Interviewer: The target is an HNH endonuclease from Delftia: MNEEIERLRTALDYDPETGLLRWTKSMVGKKRRGDIAGSREKAGYRKLICFGKTYFVHRVAWMLHYGEPPPKIIDHINGVRDDNRIANLRGCTDSQNNMNRRPRRSGHGLKGVTNLPDGRFMAHVTKEGRSYYGGYFHTREAAARAYDFLAITHFGEFARLNFPDQRPTGHKES

The starting binder is a nanobody, numbered sequentially along its chain: EVQLVESGGGVVQPGGSLRLSCVASRIIVSSTNMAWYRQTPGNQRDWLATINTSGRLRYADSVKGRFTVSRDNAKNTVYLQMNSLRPEDTALYYCRDDSSGYWGQGTLVTVSS

Modelled complex:
Amino acid sequence: MNEEIERLRTALDYDPETGLLRWTKSMVGKKRRGDIAGSREKAGYRKLICFGKTYFVHRVAWMLHYGEPPPKIIDHINGVRDDNRIANLRGCTDSQNNMNRRPRRSGHGLKGVTNLPDGRFMAHVTKEGRSYYGGYFHTREAAARAYDFLAITHFGEFARLNFPDQRPTGHKES
Amino acid sequence: EVQLVESGGGVVQPGGSLRLSCVASRIIVSSTNMAWYRQTPGNQRDWLATINTSGRLRYADSVKGRFTVSRDNAKNTVYLQMNSLRPEDTALYYCRDDSSGYWGQGTLVTVSS
Repeated sequence: MNEEIERLRTALDYDPETGLLRWTKSMVGKKRRGDIAGSREKAGYRKLICFGKTYFVHRVAWMLHYGEPPPKIIDHINGVRDDNRIANLRGCTDSQNNMNRRPRRSGHGLKGVTNLPDGRFMAHVTKEGRSYYGGYFHTREAAARAYDFLAITHFGEFARLNFPDQRPTGHKES
Repeated sequence: EVQLVESGGGVVQPGGSLRLSCVASRIIVSSTNMAWYRQTPGNQRDWLATINTSGRLRYADSVKGRFTVSRDNAKNTVYLQMNSLRPEDTALYYCRDDSSGYWGQGTLVTVSS
């Protein structure tokens, strides 16, 4: 356990579900207990100054969440650099990091998504002539993720997904 | 190559219990940060629980008090005990080696009457 990590715990709290750091006590300046710590810098990361040192928020999040020094590289899975929810962070080797630096999927044509007249999006899958509905969503991406869930439910490991990074090598349903 | 195999999913009534297992190979579960996540339709994967290398536990507020993560080092297995299940717990449940980013394949839990 790093003395630095324990010192950071005295001033900051990390919420893994929102990705936010908050001050646990009032600090010098305009840093009040409960306020969100850190600010977005030009490259999209969040940074903060605590105890005279500058930190990336995602690296502090790792330290507070796991109680361990962060790995050399922490990757933002969805490519959004200020989205520091624990589910969006992963530790990487240099080899894994190269694989994950591909550009985001940019294409139109998400599977199982129907545009509705009211501007919403409907998720559906067809299996053996039957349609299974996954609900209605405000974004195409949300509907596409719902399709992926339905597709896995109905087709298992052979499902063709909109976001294949959700189907690790060797995936199986029992 | 790291492999994580989840099992124990199924259909259960509200208020019921399930125990999920995550058997790891090519990593030692006590030497890495292991975690459970779930994914509902239309949403990103949500973090549920973590067991770090020293055995320190953390839980999402939505499951605290109902779910318990544990580790059996002799079997190289991480468990998620789920009690007092609710319909909103219906999801694909994943285990992940958070330190390296490897996911399991997921196991489906359905909570319905």

Where do they meet?

Designer: Mainly around the target's W62, H65, Y66 and E68, and its stretch from R85 to G91. All structures and outcomes here are computed predictions, untested by experiment.

Interviewer: The first trial changes the binder's N to S at position 33 and N to V at position 52. What do those asparagines touch?

Designer: N33, in CDR1, rests on target Y66 and hydrogen-bonds to E68; N52, in CDR2, bonds to Y66's backbone. Predicted affinity is far lower, with no reliable pose. Serine may fall short, and valine's side chain cannot hydrogen-bond.

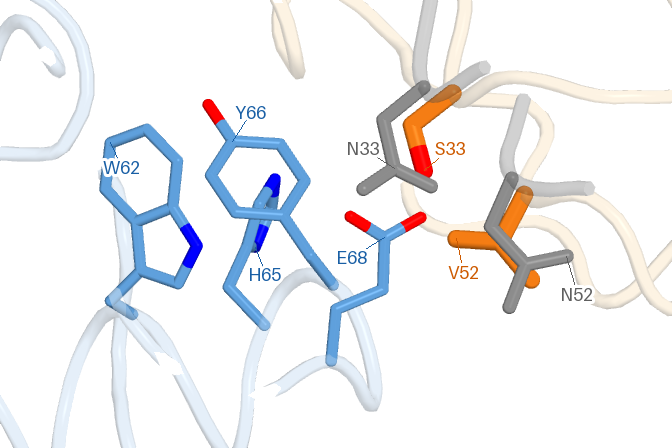
N to S at 33 and N to V at 52 near target Y66 and E68, with old side chains gray, new ones orange and target residues blue. Only one of the repeated predictions is pictured each time, with dashes for its possible hydrogen bonds; the text goes by what most predictions agree on, which may be fewer bonds.

Interviewer: What about T to L at position 53 with R to I at position 56?

Designer: In CDR2, T53 hydrogen-bonds to target E68 through side chain and backbone. R56 bonds to target H65's backbone, near the like-charged R9. The pair is expected to hurt. Its placement is uncertain, but losing threonine's hydroxyl could matter.

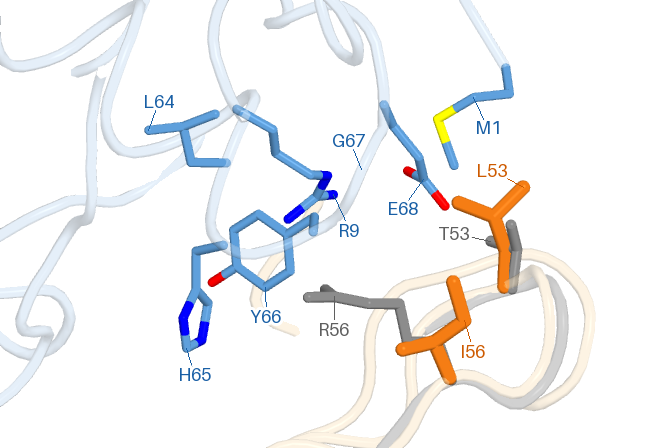
T to L at 53 and R to I at 56, with target R9, H65 and E68.

Interviewer: And T to I at position 53 with D to H at position 98?

Designer: T53 holds target E68, while D98 in CDR3 bonds to target Y66 and pairs backbones with G91. The calculation strongly disfavors this and settles on no pose. Two polar attachments may be disturbed together.

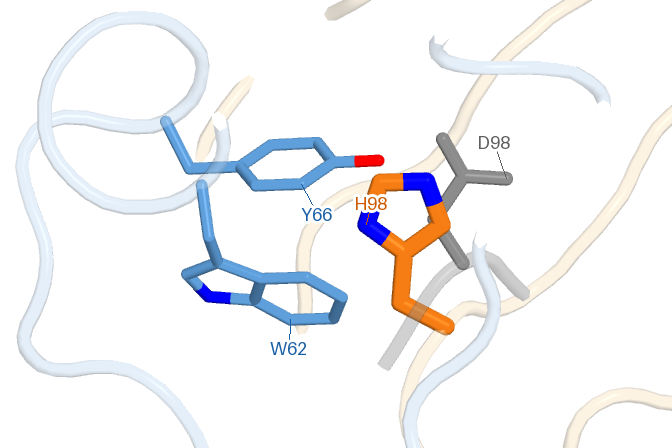
D to H at 98, with target W62 and Y66.

Interviewer: Next, N to Y at position 52 and R to D at position 96.

Designer: N52 bonds to target Y66's backbone, and CDR3's R96 to the backbones of target I86 and L89. Predicted binding is much worse, without a dependable pose. Aspartate cannot donate to backbone carbonyls as arginine can, though tyrosine's bulk could also be responsible.

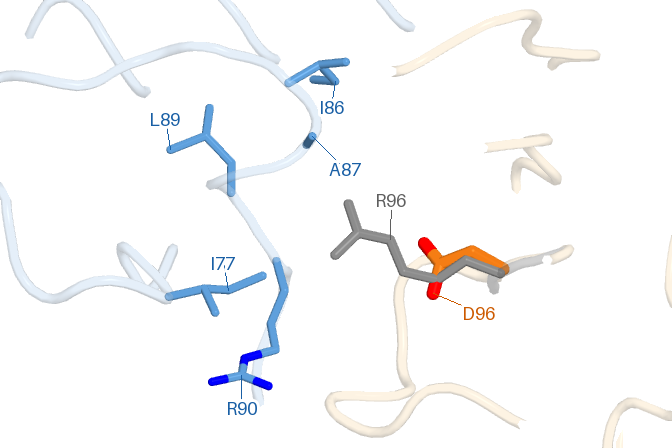
R to D at 96, with target I86, A87 and L89.

Interviewer: How about S to A at position 99 and S to D at position 100?

Designer: In CDR3, S99 grazes target W62, G91 and C92, and S100's backbone bonds to target Q96. The variant is far inferior by the score and cannot be placed reliably. Such modest contacts don't explain that.

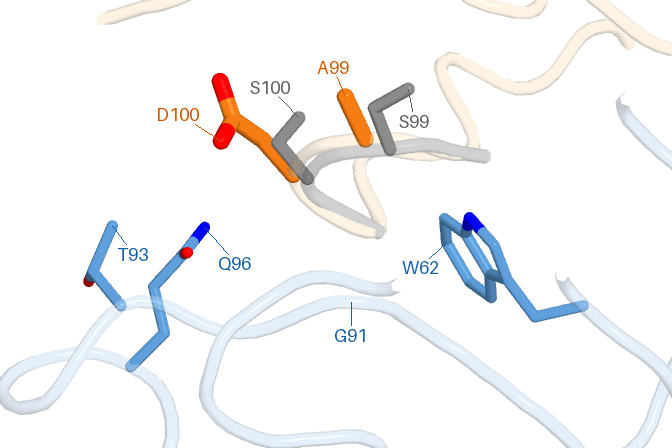
S to A at 99 and S to D at 100, with target W62, G91 and Q96.

Interviewer: Then R to Q at position 58 with S to Q at position 99?

Designer: CDR2's R58 lies against target P16 and H65, bonding to H65 and Y14's backbone; S99 makes only glancing contact. This is expected to hurt badly, and no clear pose emerges. Glutamine may lack arginine's reach, or crowd position 99.

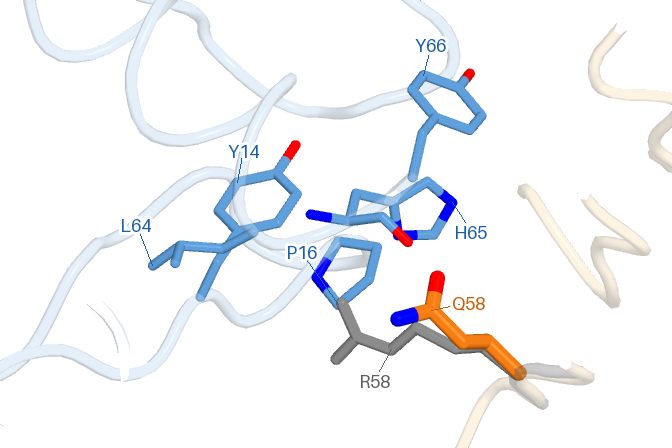
R to Q at 58, with target Y14, P16 and H65.

Interviewer: What of N to Q at position 33 and N to L at position 52?

Designer: These asparagines bond to target E68 and Y66's backbone, respectively. Predicted affinity falls sharply, leaving the pose unresolved. Leucine's side chain cannot keep its bond, and glutamine's longer amide may fit poorly.

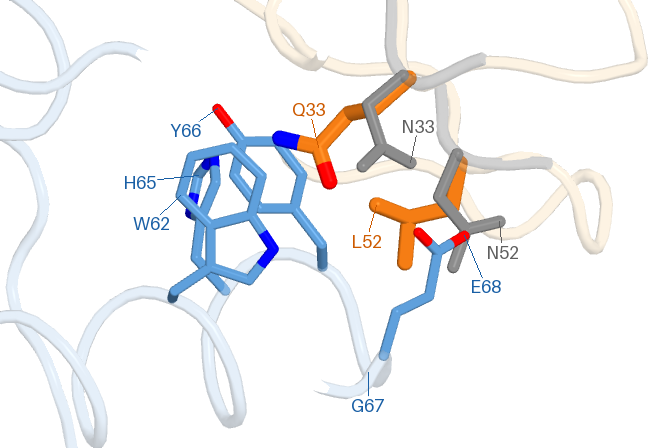
N to Q at 33 and N to L at 52, with target W62, Y66 and E68.

Interviewer: Now R to Y at position 58 and R to K at position 96.

Designer: R58 engages target Y14, P16 and H65, and R96 the backbone at target I86 and L89. The pair is heavily disfavored by the calculation, with no trustworthy pose. Lysine keeps the charge but lacks arginine's spread of donors; either substitution could be the cause.

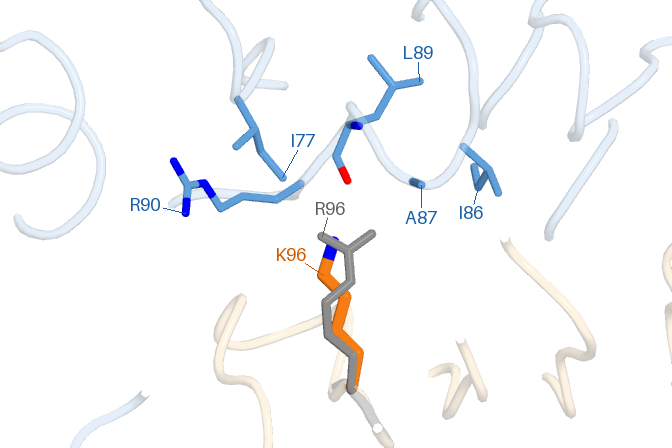
R to K at 96, with target I86, A87 and L89.

Interviewer: And T to E at position 50 with R to V at position 56?

Designer: T50, in CDR2, bonds to target H65 and sits against Y66; R56 bonds to H65's backbone. This is predicted to bind far worse, and no pose is convincing. Glutamate may be too long and charged to lie against those rings.

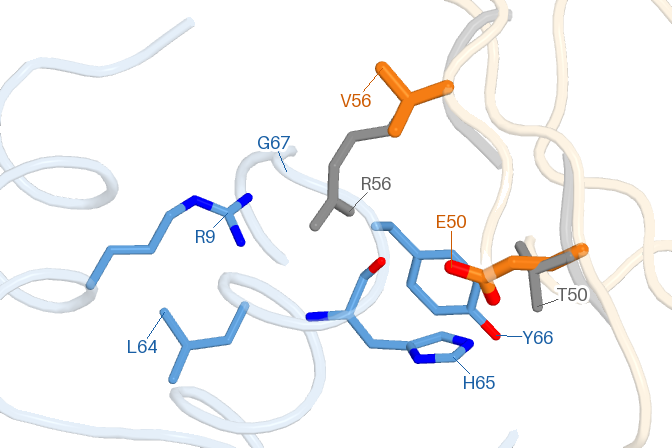
T to E at 50 and R to V at 56, with target R9, H65 and Y66.

Interviewer: What does R to Y at position 58 do alone?

Designer: It replaces the arginine spanning target Y14, P16 and H65. Predicted affinity is much lower, with the pose in doubt. A rigid ring probably cannot reproduce arginine's flexible reach. This could account for the earlier pair's result, so lysine at 96 remains unjudged.

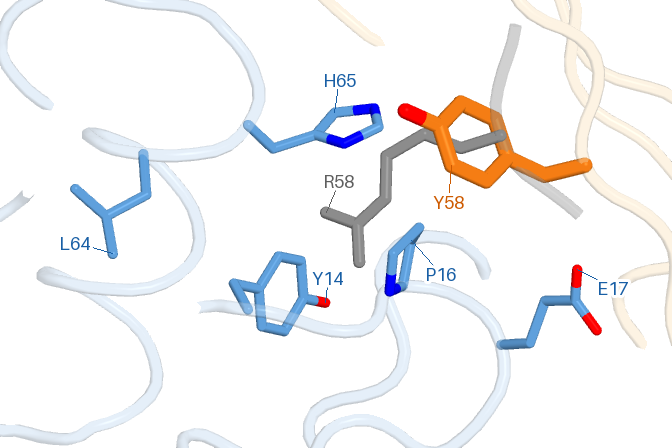
R to Y at 58, with target Y14, P16 and H65.

Interviewer: And N to S at position 33 alone?

Designer: N33 touches target Y66 and E68. The substitution is expected to hurt greatly, and yields no firm pose. Serine is probably too small to cover that patch. The first trial therefore says little about valine at 52.

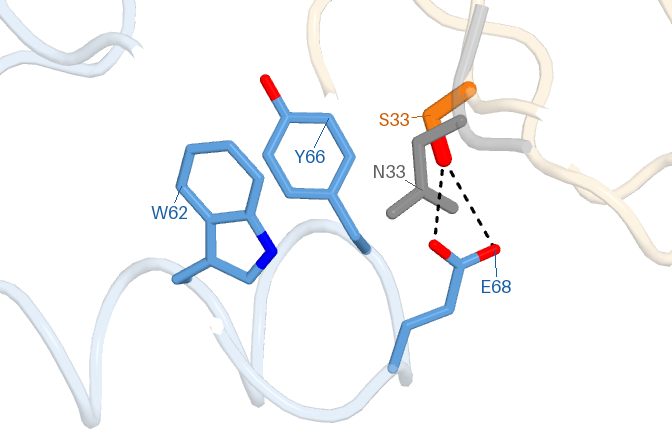
N to S at 33, with target W62, Y66 and E68.

Interviewer: Next come R to A at position 56 and S to Y at position 100.

Designer: R56 bonds to target H65's backbone near R9, and S100's backbone to target Q96. The pair is predicted to bind better and becomes the incumbent. The pose shifts: A56 has no lasting contact, Y100 brushes target R90 and G91, and framework Y37 gains target I86. Relieving repulsion from R9 may contribute, but isoleucine and valine also removed that charge in losing pairs, so credit is unresolved.

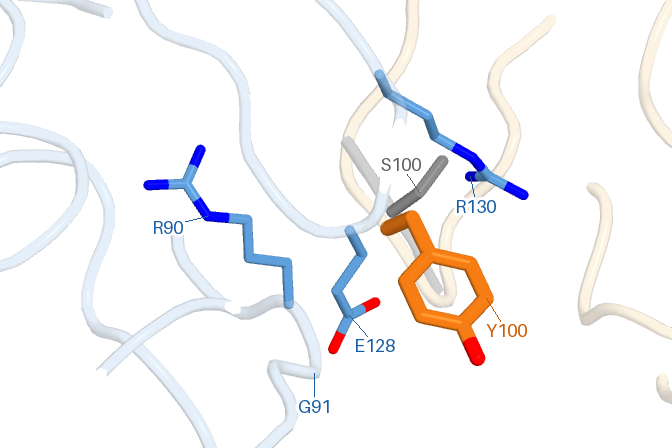
S to Y at 100, with target R90 and G91.

Interviewer: On that incumbent, G to E at position 101 and Y to W at position 102?

Designer: In CDR3, G101 skims target R90, and Y102 now has no consistent partner. The variant is far inferior by the score, with no credible pose. Contacts don't explain it; perhaps the loop needs glycine's flexibility.

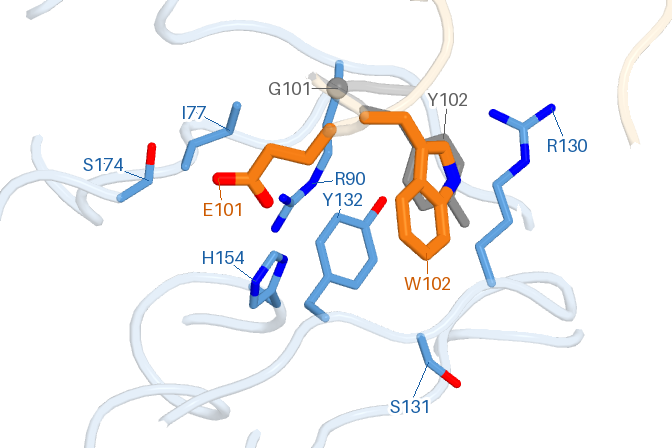
G to E at 101 and Y to W at 102, with target I77, R90 and Y132.

Interviewer: What about N to H at position 33 with G to K at position 101?

Designer: N33 meets target Y66 and E68, and G101 lightly touches target R90. Predicted affinity is lower. In a shifted pose, H33 lies against target W62, Y66 and E68 without the hydrogen bond, K101 meets target I77 and R90, and binder Y37 loses I86. Repulsion between K101 and R90 is plausible, though neither substitution is isolated.

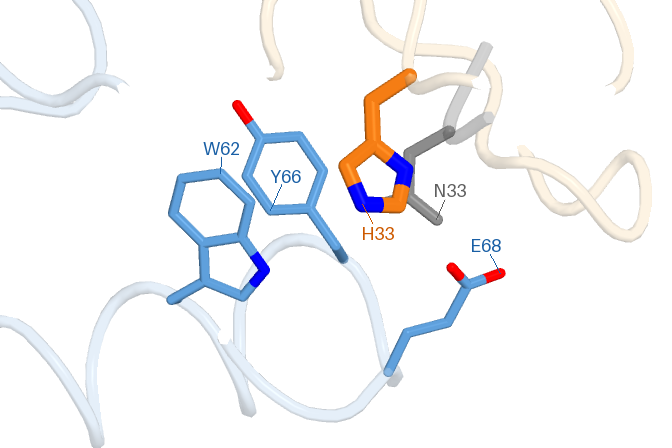
N to H at 33, with target W62, Y66 and E68.

Interviewer: And N to I at position 33?

Designer: Again, the asparagine rests on target Y66 and bonds to E68. Isoleucine is strongly favored by the calculation and joins the incumbent. It contacts target W62, Y66 and E68. As the pose shifts, framework Q44 and D46 gain target E17, while T50 loses target H65 and R58 its bond to Y14. Nonpolar bulk against the aromatic rings, which serine lacks, apparently outweighs the lost hydrogen bonds.

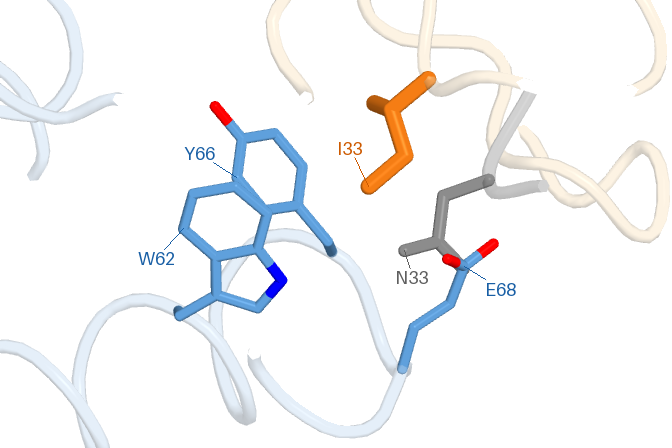
N to I at 33, with target W62, Y66 and E68.

Interviewer: Then I to T at position 28 and S to G at position 54?

Designer: I28 in CDR1 has no stable target contact, and S54 in CDR2 just grazes target E68. The pair is expected to help and is kept. T28 and G54 contact no more than their predecessors, so the interface doesn't explain the gain.

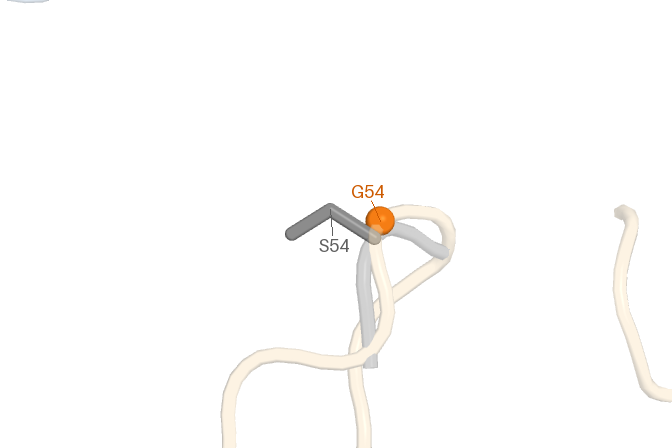
S to G at 54, with no target residue near enough to draw.

Interviewer: Which design is best overall?

Designer: That one, carrying T28, I33, G54, A56 and Y100. Its modelled interface is confident, and its predicted affinity is far above the start's: EVQLVESGGGVVQPGGSLRLSCVASRITVSSTIMAWYRQTPGNQRDWLATINTGGALRYADSVKGRFTVSRDNAKNTVYLQMNSLRPEDTALYYCRDDSYGYWGQGTLVTVSS

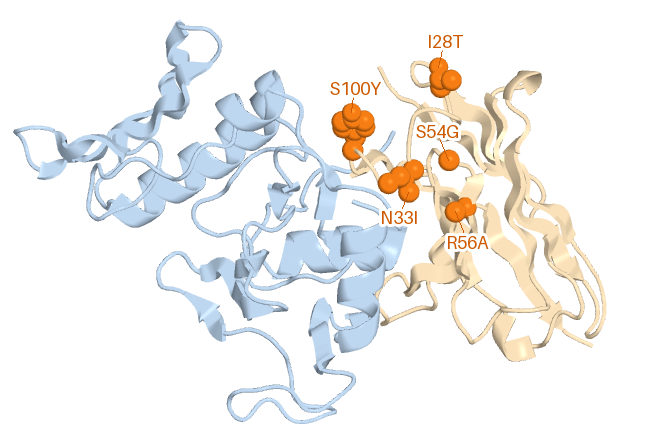
The final complex, target pale blue and binder pale orange, with side chains that differ from the start as orange spheres.

Interviewer: So what does this target want?

Designer: The predictions favor a branched hydrophobic residue at binder position 33, against target W62 and Y66, and arginine at 58, bonding to target H65. Those have the clearest support, from single substitutions.

They also favor keeping the polar partners N52 and D98 for target Y66, T53 for target E68, and R96 for the backbone of target I86, A87 and L89, plus compact T50 against Y66. These were changed only in pairs, so their individual importance is less certain. Framework Y37 and W47 supply aromatic contact with target I86, and Y100, favored together with A56, ends up against target T93.

The predictions argue against serine at 33 and tyrosine at 58 and, more tentatively, against charged replacements for T50 or G101.